The binder covered a patch of helix and loops on an M67 family metallopeptidase from a Chloroflexota bacterium. The helical part offered mostly hydrophobic side chains, with charged ones toward one end, while the loops brought in tyrosines and other polar groups. The effects described here were all estimated from the interfaces of predicted structures, and neither structures nor outcomes were measured.

The target, possibly one domain of a larger protein, was: MKLSNTQLAQLIAHARRDAPNETCGLIGGKDQRALKIYPLKNTHATPRVNFYADPLELLAAFRDIEANGWEHLAIYHSHCATEAYPSETDIARAYYPDAAHLIISLADPEQPRTRAFRISAGQVTEISVEVSAAQ

The starting 65-residue minibinder was: RRESLSEREREIYRKAIEAARKYKENGRSPELLDELQDAFYRYFAAGGLSPETLDAAERVVEGIR

Computed backbone of the complex, before any changes:
């Protein structure tokens, strides 16, 4: 999937703002290109190690994706203390086999890591994240 | 079947409605909120972005309020 530098910076900023709680959200787009990031409130009871998007915000984001004729390209969340790889819980709750599961790790806060995965039937496959170079 | 929702999707929707009712009626506990959010998330996953799925999801969300 493809992100701009601005979009990647937005994801990292969201993860940093919410730490030590996990951030989460959706990415809508077309032809594997991200067009809009939907930051969502994490309403999980234990948000430092889990996430659930607020139901009102999740519904609004999906309605906006549908209204624009876009696809749900990705669901994203952050790991505040662990690597950018899906946990057992992440794998068990990966209900979108056709979307990317994008994880931002702040385990090294000076070097955030962003990785994306397709997760289907318990199988994890890493996919590429192409970022436009800016500078 | 040619209905807008499959039989499995309808079962997932009913579970989401029941979870919302339990949450409201049992003191809005964090554990019941977790169950409700999981059921809601499964429902979206099963139905995709169709207008029928989004309209049904709105009714579940209104049940939380």
């Amino acid at each position: 999937m493809k992100l701009s530098n601005t979009q990647l910076a937005q994801l990292i900023a969201h993860a940093r703002r919410d730490a030590p709680n996990e951030t989460c959200g959706l990415i809508g787009g077309k032809d594997q290109r991200a067009l809009k990031i939907y930051p969502l409130k994490n309403t999980h009871a234990t948000p430092r190690v889990n996430f659930y998007a607020d139901p009102l915000e999740l519904l609004a984001a999906f309605r906006d994706i549908e209204a624009n004729g876009w696809e749900h390209l990705a669901i994203y969340h952050s790991h505040c203390a662990t690597e950018a790889y899906p946990s057992e819980t992440d794998i068990a709750r990966a209900y979108y086999p056709d979307a990317a599961h994008l994880i931002i790790s702040l385990a090294d806060p000076e070097q955030p890591r962003t990785r994306a995965f397709r997760i289907s039937a318990g199988q994890v496959t890493e996919i590429s994240v192409e970022v436009s170079a800016a500078q | 079947r040619r209905e807008s929702l499959s039989e499995r999707e309808r079962e997932i929707y009913r579970k989401a409605i029941e979870a919302a009712r339990k949450y409201k009626e049992n003191g809005r506990s964090p554990e019941l909120l977790d169950e409700l959010q999981d059921a809601f998330y499964r429902y979206f996953a099963a139905g995709g972005l169709s207008p029928e799925t989004l309209d049904a999801a709105e009714r579940v969300v209104e049940g939380i309020r």

The binder's second helix ran from the target's Thr43, His44 and Tyr52 across to its Tyr95 and Tyr96, laying phenylalanines against target Pro55, Leu58, Leu59 and Phe62. The third helix followed that hydrophobic stretch and formed salt bridges with target Arg63. A script chose the changes, and each variant was built on and compared with the template, meaning the best design up to that point.

For binding to the target, L33F/E58L was predicted to be detrimental. In the template, binder Leu33 only grazed target Thr43, while Glu58, on the third helix, lay against target Leu59 and paired with target Arg63. Leucine cannot form that salt bridge, which may have mattered, but the variant could not be placed reliably and neither change was tried alone.

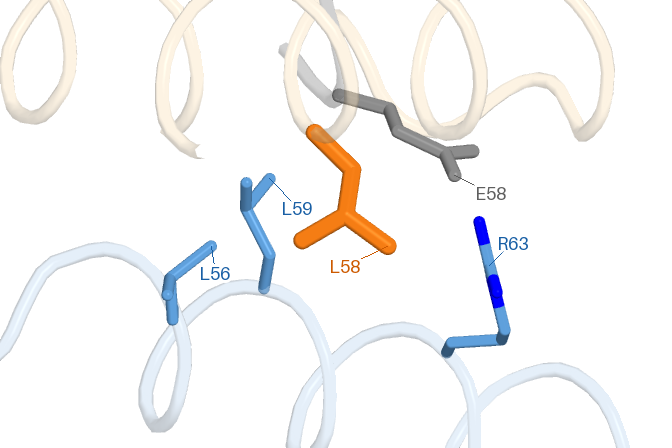
The binder's E58L change beside target Leu56, Leu59 and Arg63, with the old side chain gray, the new one orange and target residues blue. Dashes in these pictures mark polar contacts in a single prediction; the text goes by what most predictions agree on, which may be fewer bonds.

L54P/I64L probably made a worse binder, according to the model. Both changes fell on the third helix, where Leu54 nestled among target Leu59, Phe62, Arg63 and Glu66, with a backbone hydrogen bond to Arg63, and Ile64 touched target Pro55. Proline reaches less far than leucine and constrains the backbone, though without a dependable model of the complex, either change could have been responsible.

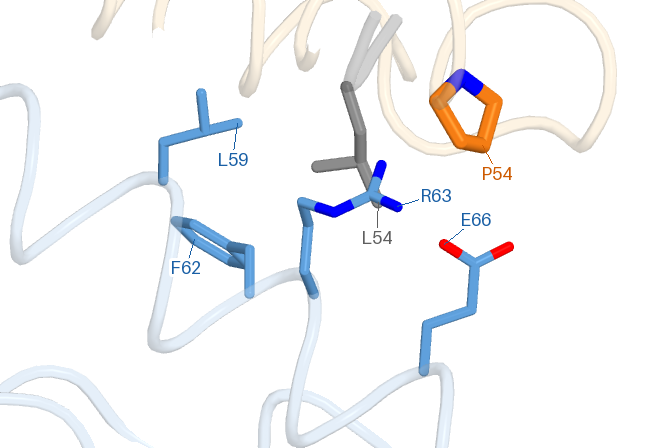
L54P among target Leu59, Phe62, Arg63 and Glu66.

The computed binding outcome for L54W, set against the template, was a loss. Tryptophan kept the position hydrophobic, yet no convincing binding arrangement emerged. Its broad, rigid rings may not have fitted the space that leucine filled between target Leu59 and Phe62.

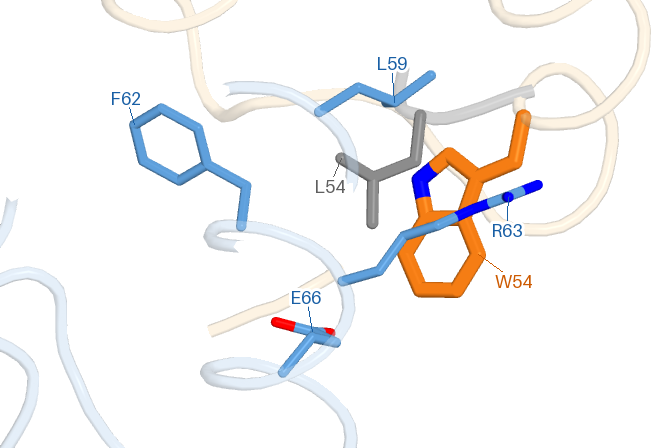
L54W beside target Leu59, Phe62, Arg63 and Glu66.

L54E was predicted to harm binding. Glutamate might have paired with target Arg63, but it also brought a charge toward target Leu59 and Phe62 and the like-charged Glu66. The binder's placement was again uncertain. Taken together, the replacements suggested that this site needed both leucine's shape and its nonpolar character.

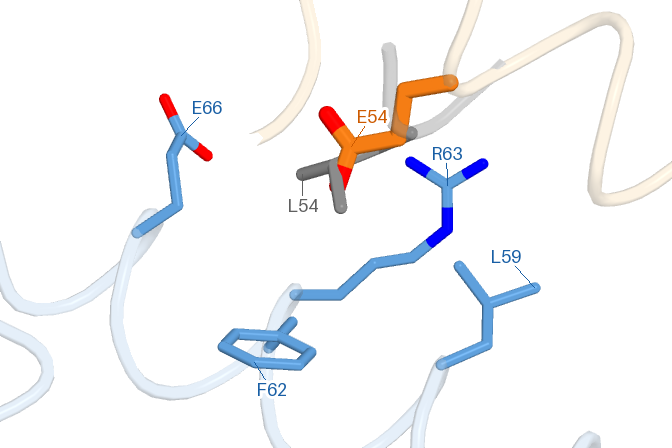
L54E overlaid on the template's pose, with target Leu59, Phe62, Arg63 and Glu66.

With A57L, the prediction pointed to a poorer binder. Ala57, on the third helix, had only brushed target Leu59, so a longer side chain might have extended the contact. Instead, the model lost confidence in where the binder sat, perhaps because there was little room beyond alanine's methyl group.

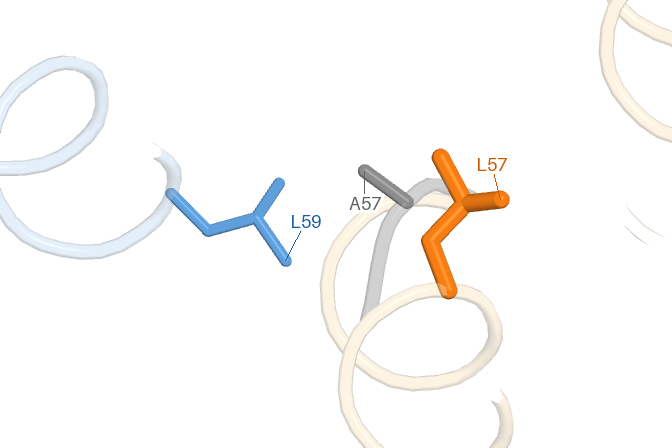
A57L next to target Leu59.

Relative to the template, F44L/L49G came out as a wash in predicted binding. On the second helix, the new Leu44 kept phenylalanine's contacts with target Leu58 and Phe62 but missed Leu59. In the following loop, glycine gave up Leu49's hold on target Phe62 and scarcely reached Glu66, which binder Pro51 now touched. Binder Arg42 lost its hydrogen bond to target Tyr95, and Ile64 left target Pro55. The two changes may have been harmless individually or may have offset each other, and the starting design remained the template.

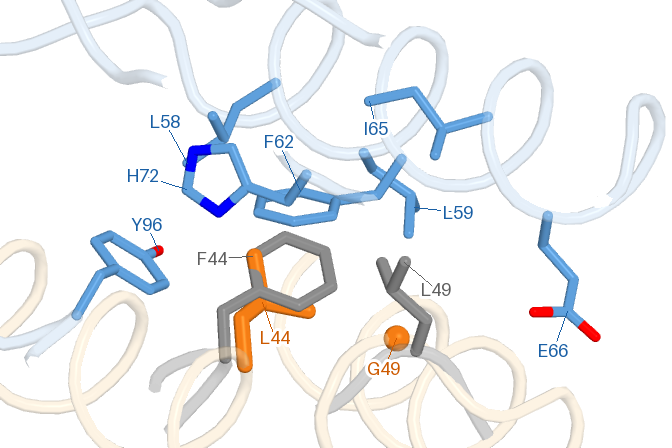
F44L/L49G with target Leu58, Leu59, Phe62 and Glu66.

For binding, L36F/F44L was predicted to be strongly beneficial. Leu36, on the second helix, had made no consistent contact, whereas phenylalanine reached target Pro55. Leu44 again met target Leu58 and Phe62, and binder Ile64 again left Pro55. Aromatic rings sit well against proline, making the new contact a plausible contributor, but neither change was isolated. This variant became the template, carrying both forward.

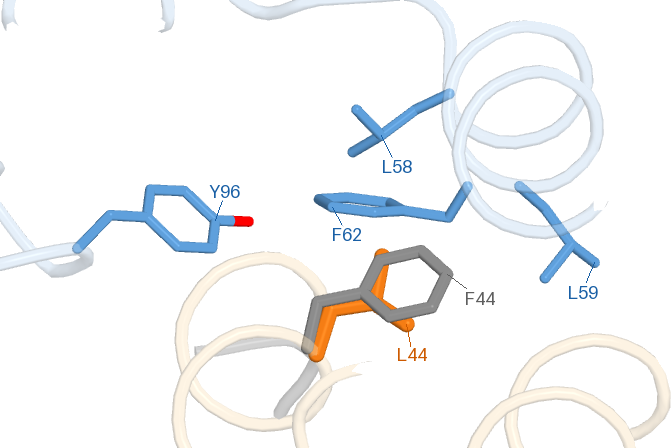
F44L against target Leu58, Leu59, Phe62 and Tyr96.

D34V/V61H was likely a worse binder in the model. Valine abandoned the contact that Asp34, on the second helix, had made with target Tyr52. On the third helix, histidine still touched target Pro55 and Leu56, but offered a polar ring to a nonpolar surface. Binder Leu44 gained target Leu59, while Phe36 lost target Pro55, Gln37 lost its hydrogen bond to target Thr43, and Leu54 left target Glu66. Either change might have unsettled the fit.

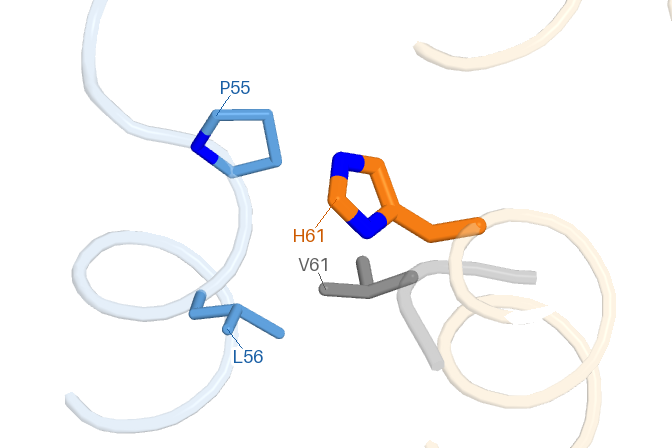
V61H beside target Pro55 and Leu56.

The predicted result for A57V, compared with the template, was a large loss. As with leucine here, the light touch on target Leu59 gave way to a complex that could not be modelled with confidence. Crowding could explain both results, and valine's branch close to the backbone also makes it less comfortable in a helix than alanine.

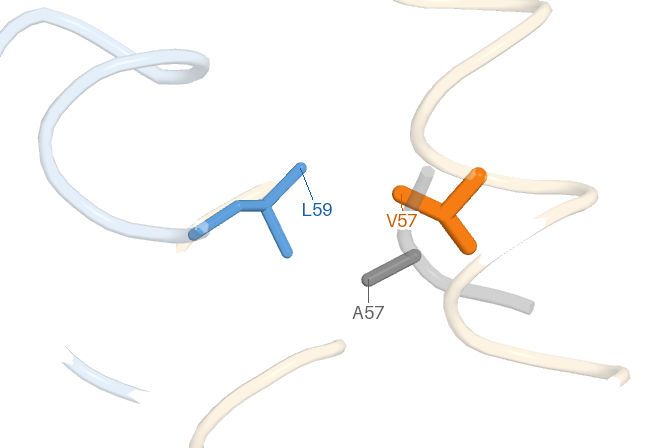
A57V next to target Leu59.

V61L was predicted to benefit binding. Leucine preserved valine's contacts with target Pro55 and Leu56 and extended to Leu59, while binder Gln37 also came against Pro55. This part of the third helix apparently had room for a longer nonpolar side chain to cover more of the target's hydrophobic surface. Leu61 joined the template.

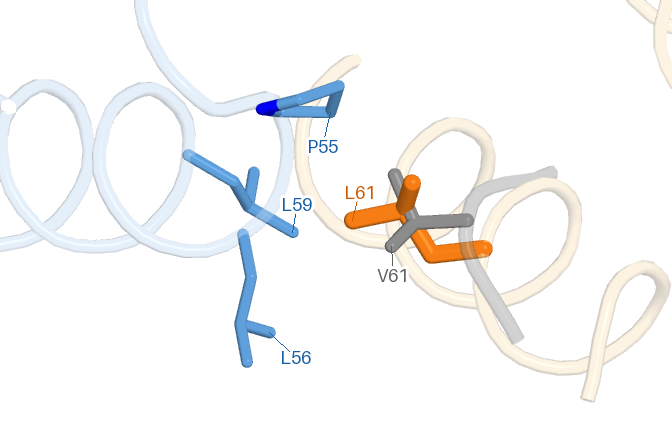
V61L with target Pro55, Leu56 and Leu59.

D38F probably gave a weaker binder, going by the prediction. From the second helix, Asp38 had touched and hydrogen bonded to target Tyr52 and Tyr95, whereas phenylalanine merely rested against Tyr95. Binder Asp34 picked up a hydrogen bond to Tyr52, but Phe36 and Gln37 left target Pro55, and Gln37 lost its bond to target Thr43. The tyrosines seemed better served here by a partner for their hydroxyl groups than by another ring.

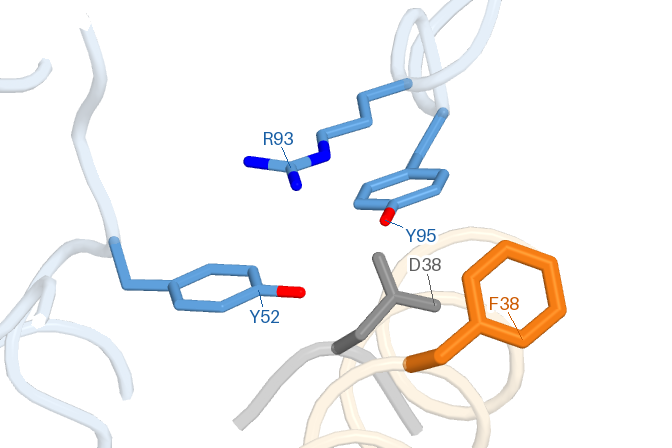
D38F near target Tyr52, Arg93 and Tyr95.

Against the template, the modelled binding outcome for F36V/R42M was a heavy loss. Valine fell short of target Pro55, which Phe36 had reached. Further along the second helix, methionine maintained Arg42's contact with target Tyr95 but removed its positive charge, and binder Asp38 gained a salt bridge to target Arg93. The result fitted a useful role for Phe36, although the methionine could also have been costly.

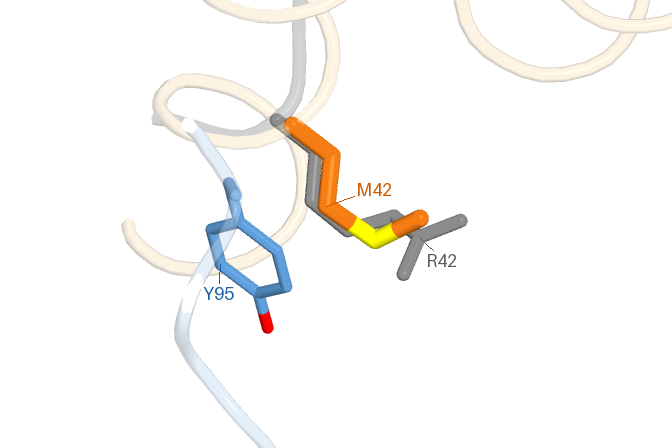
R42M beside target Tyr95.

For binding to the target, Y41E was computed to be highly beneficial. Tyr41, on the second helix, had lain against target Leu58 and Tyr95. Glutamate kept those contacts and also reached target Tyr96, forming a hydrogen bond with it, while binder Leu44 regained target Leu59. The slimmer side chain probably fitted more closely, with its carbon stem against nonpolar surface and its carboxylate serving the tyrosine. Glu41 was carried into the template.

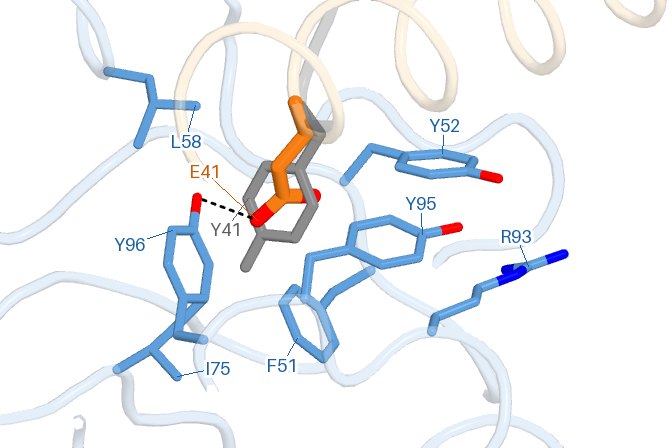
Y41E among target Leu58, Arg93, Tyr95 and Tyr96.

D34F/Q37D was probably a much worse binder, by prediction. Phenylalanine spread over target His44, Ala45 and Tyr52, but could not reproduce Asp34's hydrogen bond to the backbone of target Ala45. A helical turn away, the shorter Asp37 still touched target Tyr52 and Pro55 but lost Gln37's contact with target Thr43, including hydrogen bonds to its side chain and backbone. Added surface coverage apparently did not make up for those polar links.

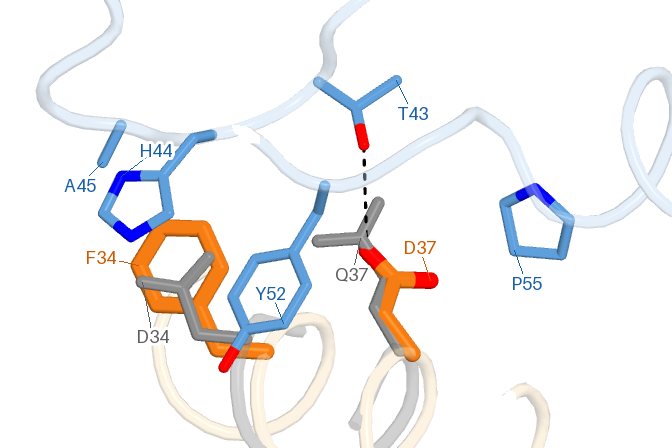
D34F/Q37D with target Thr43, His44, Ala45, Tyr52 and Pro55.

The computed outcome for P51L was essentially a draw with the template. At the start of the third helix, leucine turned proline's glancing contact with target Glu66 into a fuller one. A nonpolar group presumably had little to gain against this charged residue, and the template kept its proline.

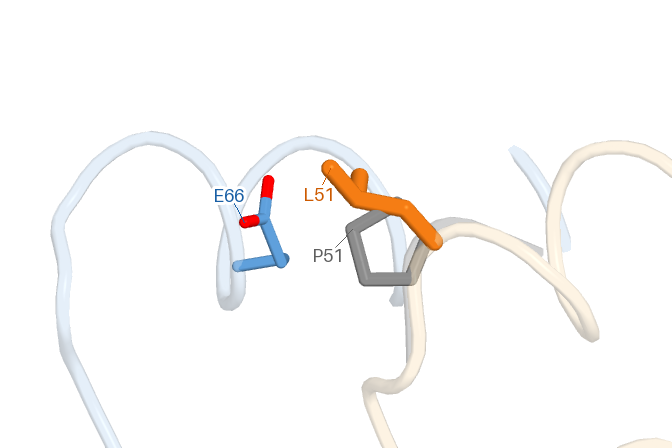
P51L next to target Glu66.

D38E/D55E was predicted to be unfavorable for binding. Each change lengthened an acidic side chain by a carbon. Glu38 kept Asp38's hydrogen bond to target Tyr95 and added one to Tyr52, but on the third helix Glu55 lost Asp55's salt bridge to target Arg63. Binder Ala57 settled against target Leu59, while Asp34 and Gln37 lost their bonds to the backbone of target Ala45 and Thr43, and Gln37 drew back from Thr43. Length seemed to matter even with charge conserved, though the cost could not be assigned to either change.

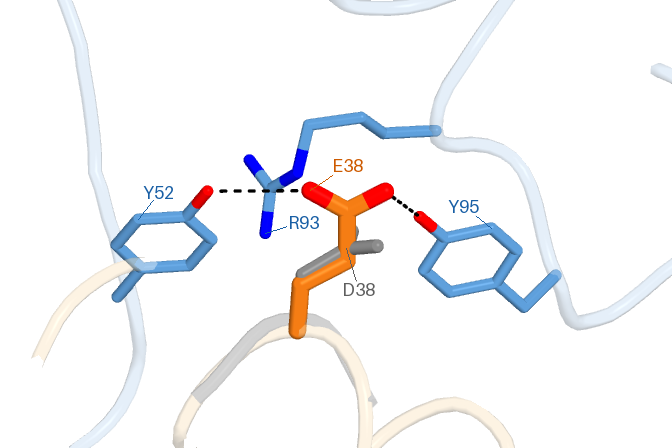
D38E near target Tyr52, Arg93 and Tyr95.

On its own, D34F was modelled as a likely weaker binder. The ring touched target Tyr52, as aspartate had, but the hydrogen bond to the backbone of target Ala45 disappeared. Binder Gln37 also lost its bond to the backbone of target Thr43 and its close fit against Thr43 and Pro55, suggesting that Asp34 helped seat its neighbor. The predicted loss was smaller than for D34F/Q37D, implying that Q37D had added a cost of its own.

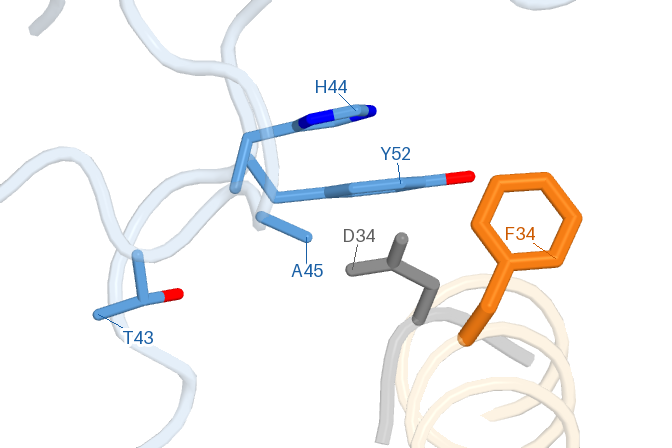
D34F beside target Thr43, His44, Ala45 and Tyr52.

Compared with the template, E3T/D34F amounted to a loss in predicted binding. Position 3, in a loop at the binder's beginning, made no lasting target contact with either residue. Phe34 covered target His44, Ala45 and Tyr52, but the backbone hydrogen bonds to target Ala45 and Thr43 were again missing, and binder Gln37 fitted less closely against Thr43. Since D34F alone had fared similarly, it was the likely cause.

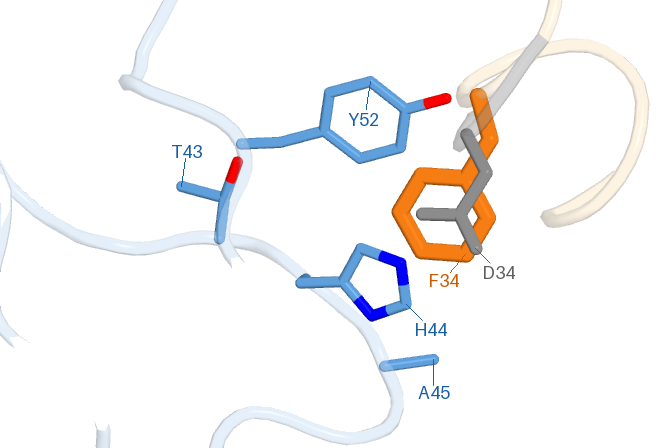
D34F in the E3T/D34F variant, with target Thr43, His44, Ala45 and Tyr52.

For binding, R42M/A45I was predicted to be severely detrimental. Methionine touched target Arg93 and Tyr95 but lacked the hydrogen bond that Arg42 made to Tyr95 in this template. Binder Ala45 had fitted against target Tyr95 and Tyr96, while isoleucine met only Tyr96. Binder Asp38 and Glu41 gained salt bridges to target Arg93, but Glu41 no longer lay snugly against those tyrosines. Extra bulk may have disturbed this corner, although R42M, present in both this and another heavy predicted loss, was also suspect.

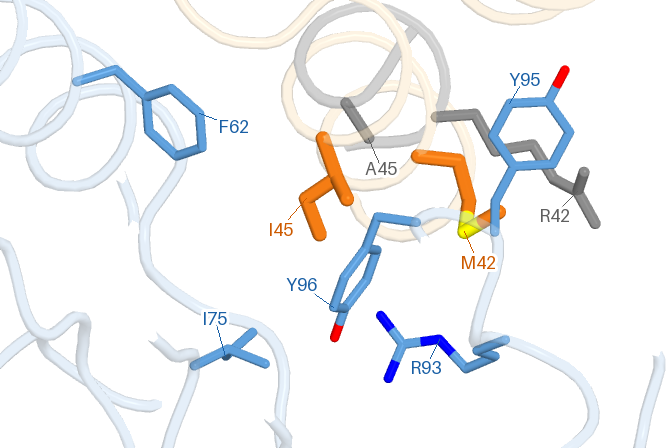
R42M/A45I near target Phe62, Arg93, Tyr95 and Tyr96.

The best design overall was L36F/Y41E/F44L/V61L, with a confidently modelled interface and predicted binding far better than that of the starting design.

Its sequence was: RRESLSEREREIYRKAIEAARKYKENGRSPELLDEFQDAFERYLAAGGLSPETLDAAERVLEGIR

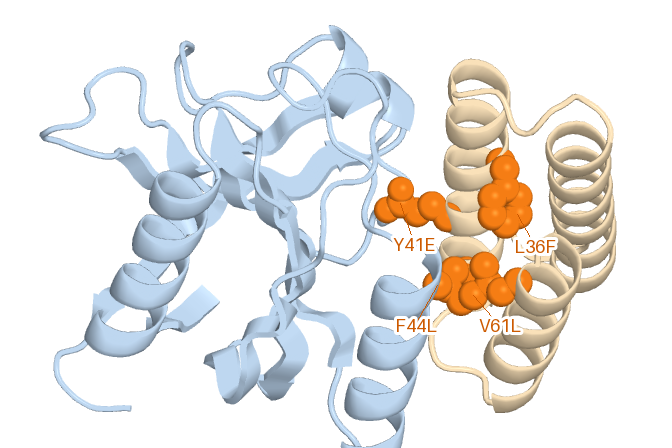
The whole final complex, with the target pale blue, the binder pale orange and side chains that differ from the start shown as orange spheres.

Along the target's hydrophobic helix, the predictions favored nonpolar side chains of carefully matched size. Binder Phe36 and Phe40 covered target Pro55, and Leu44, Leu49 and Leu54 gathered around target Phe62, although the merits of Phe36 and Leu44 were seen only in combination. Position 61 benefited from leucine's reach to target Leu59. Position 54 did best as leucine, and position 57 as a small alanine.

Around that core, the predictions favored polar partners: binder Asp34 and Gln37 for the loop holding target Thr43 and Ala45, Asp38 for target Tyr52 and Tyr95, and Glu41 for target Tyr96. Binder Arg42 and a small Ala45 beside the target's tyrosines, and Asp55 and Glu58 opposite target Arg63, also looked worth keeping, though that evidence came from paired changes. The models argued against enlarging position 57, putting bulk or charge at position 54, and trading the hydrogen bonds at positions 34 and 38 for aromatic rings.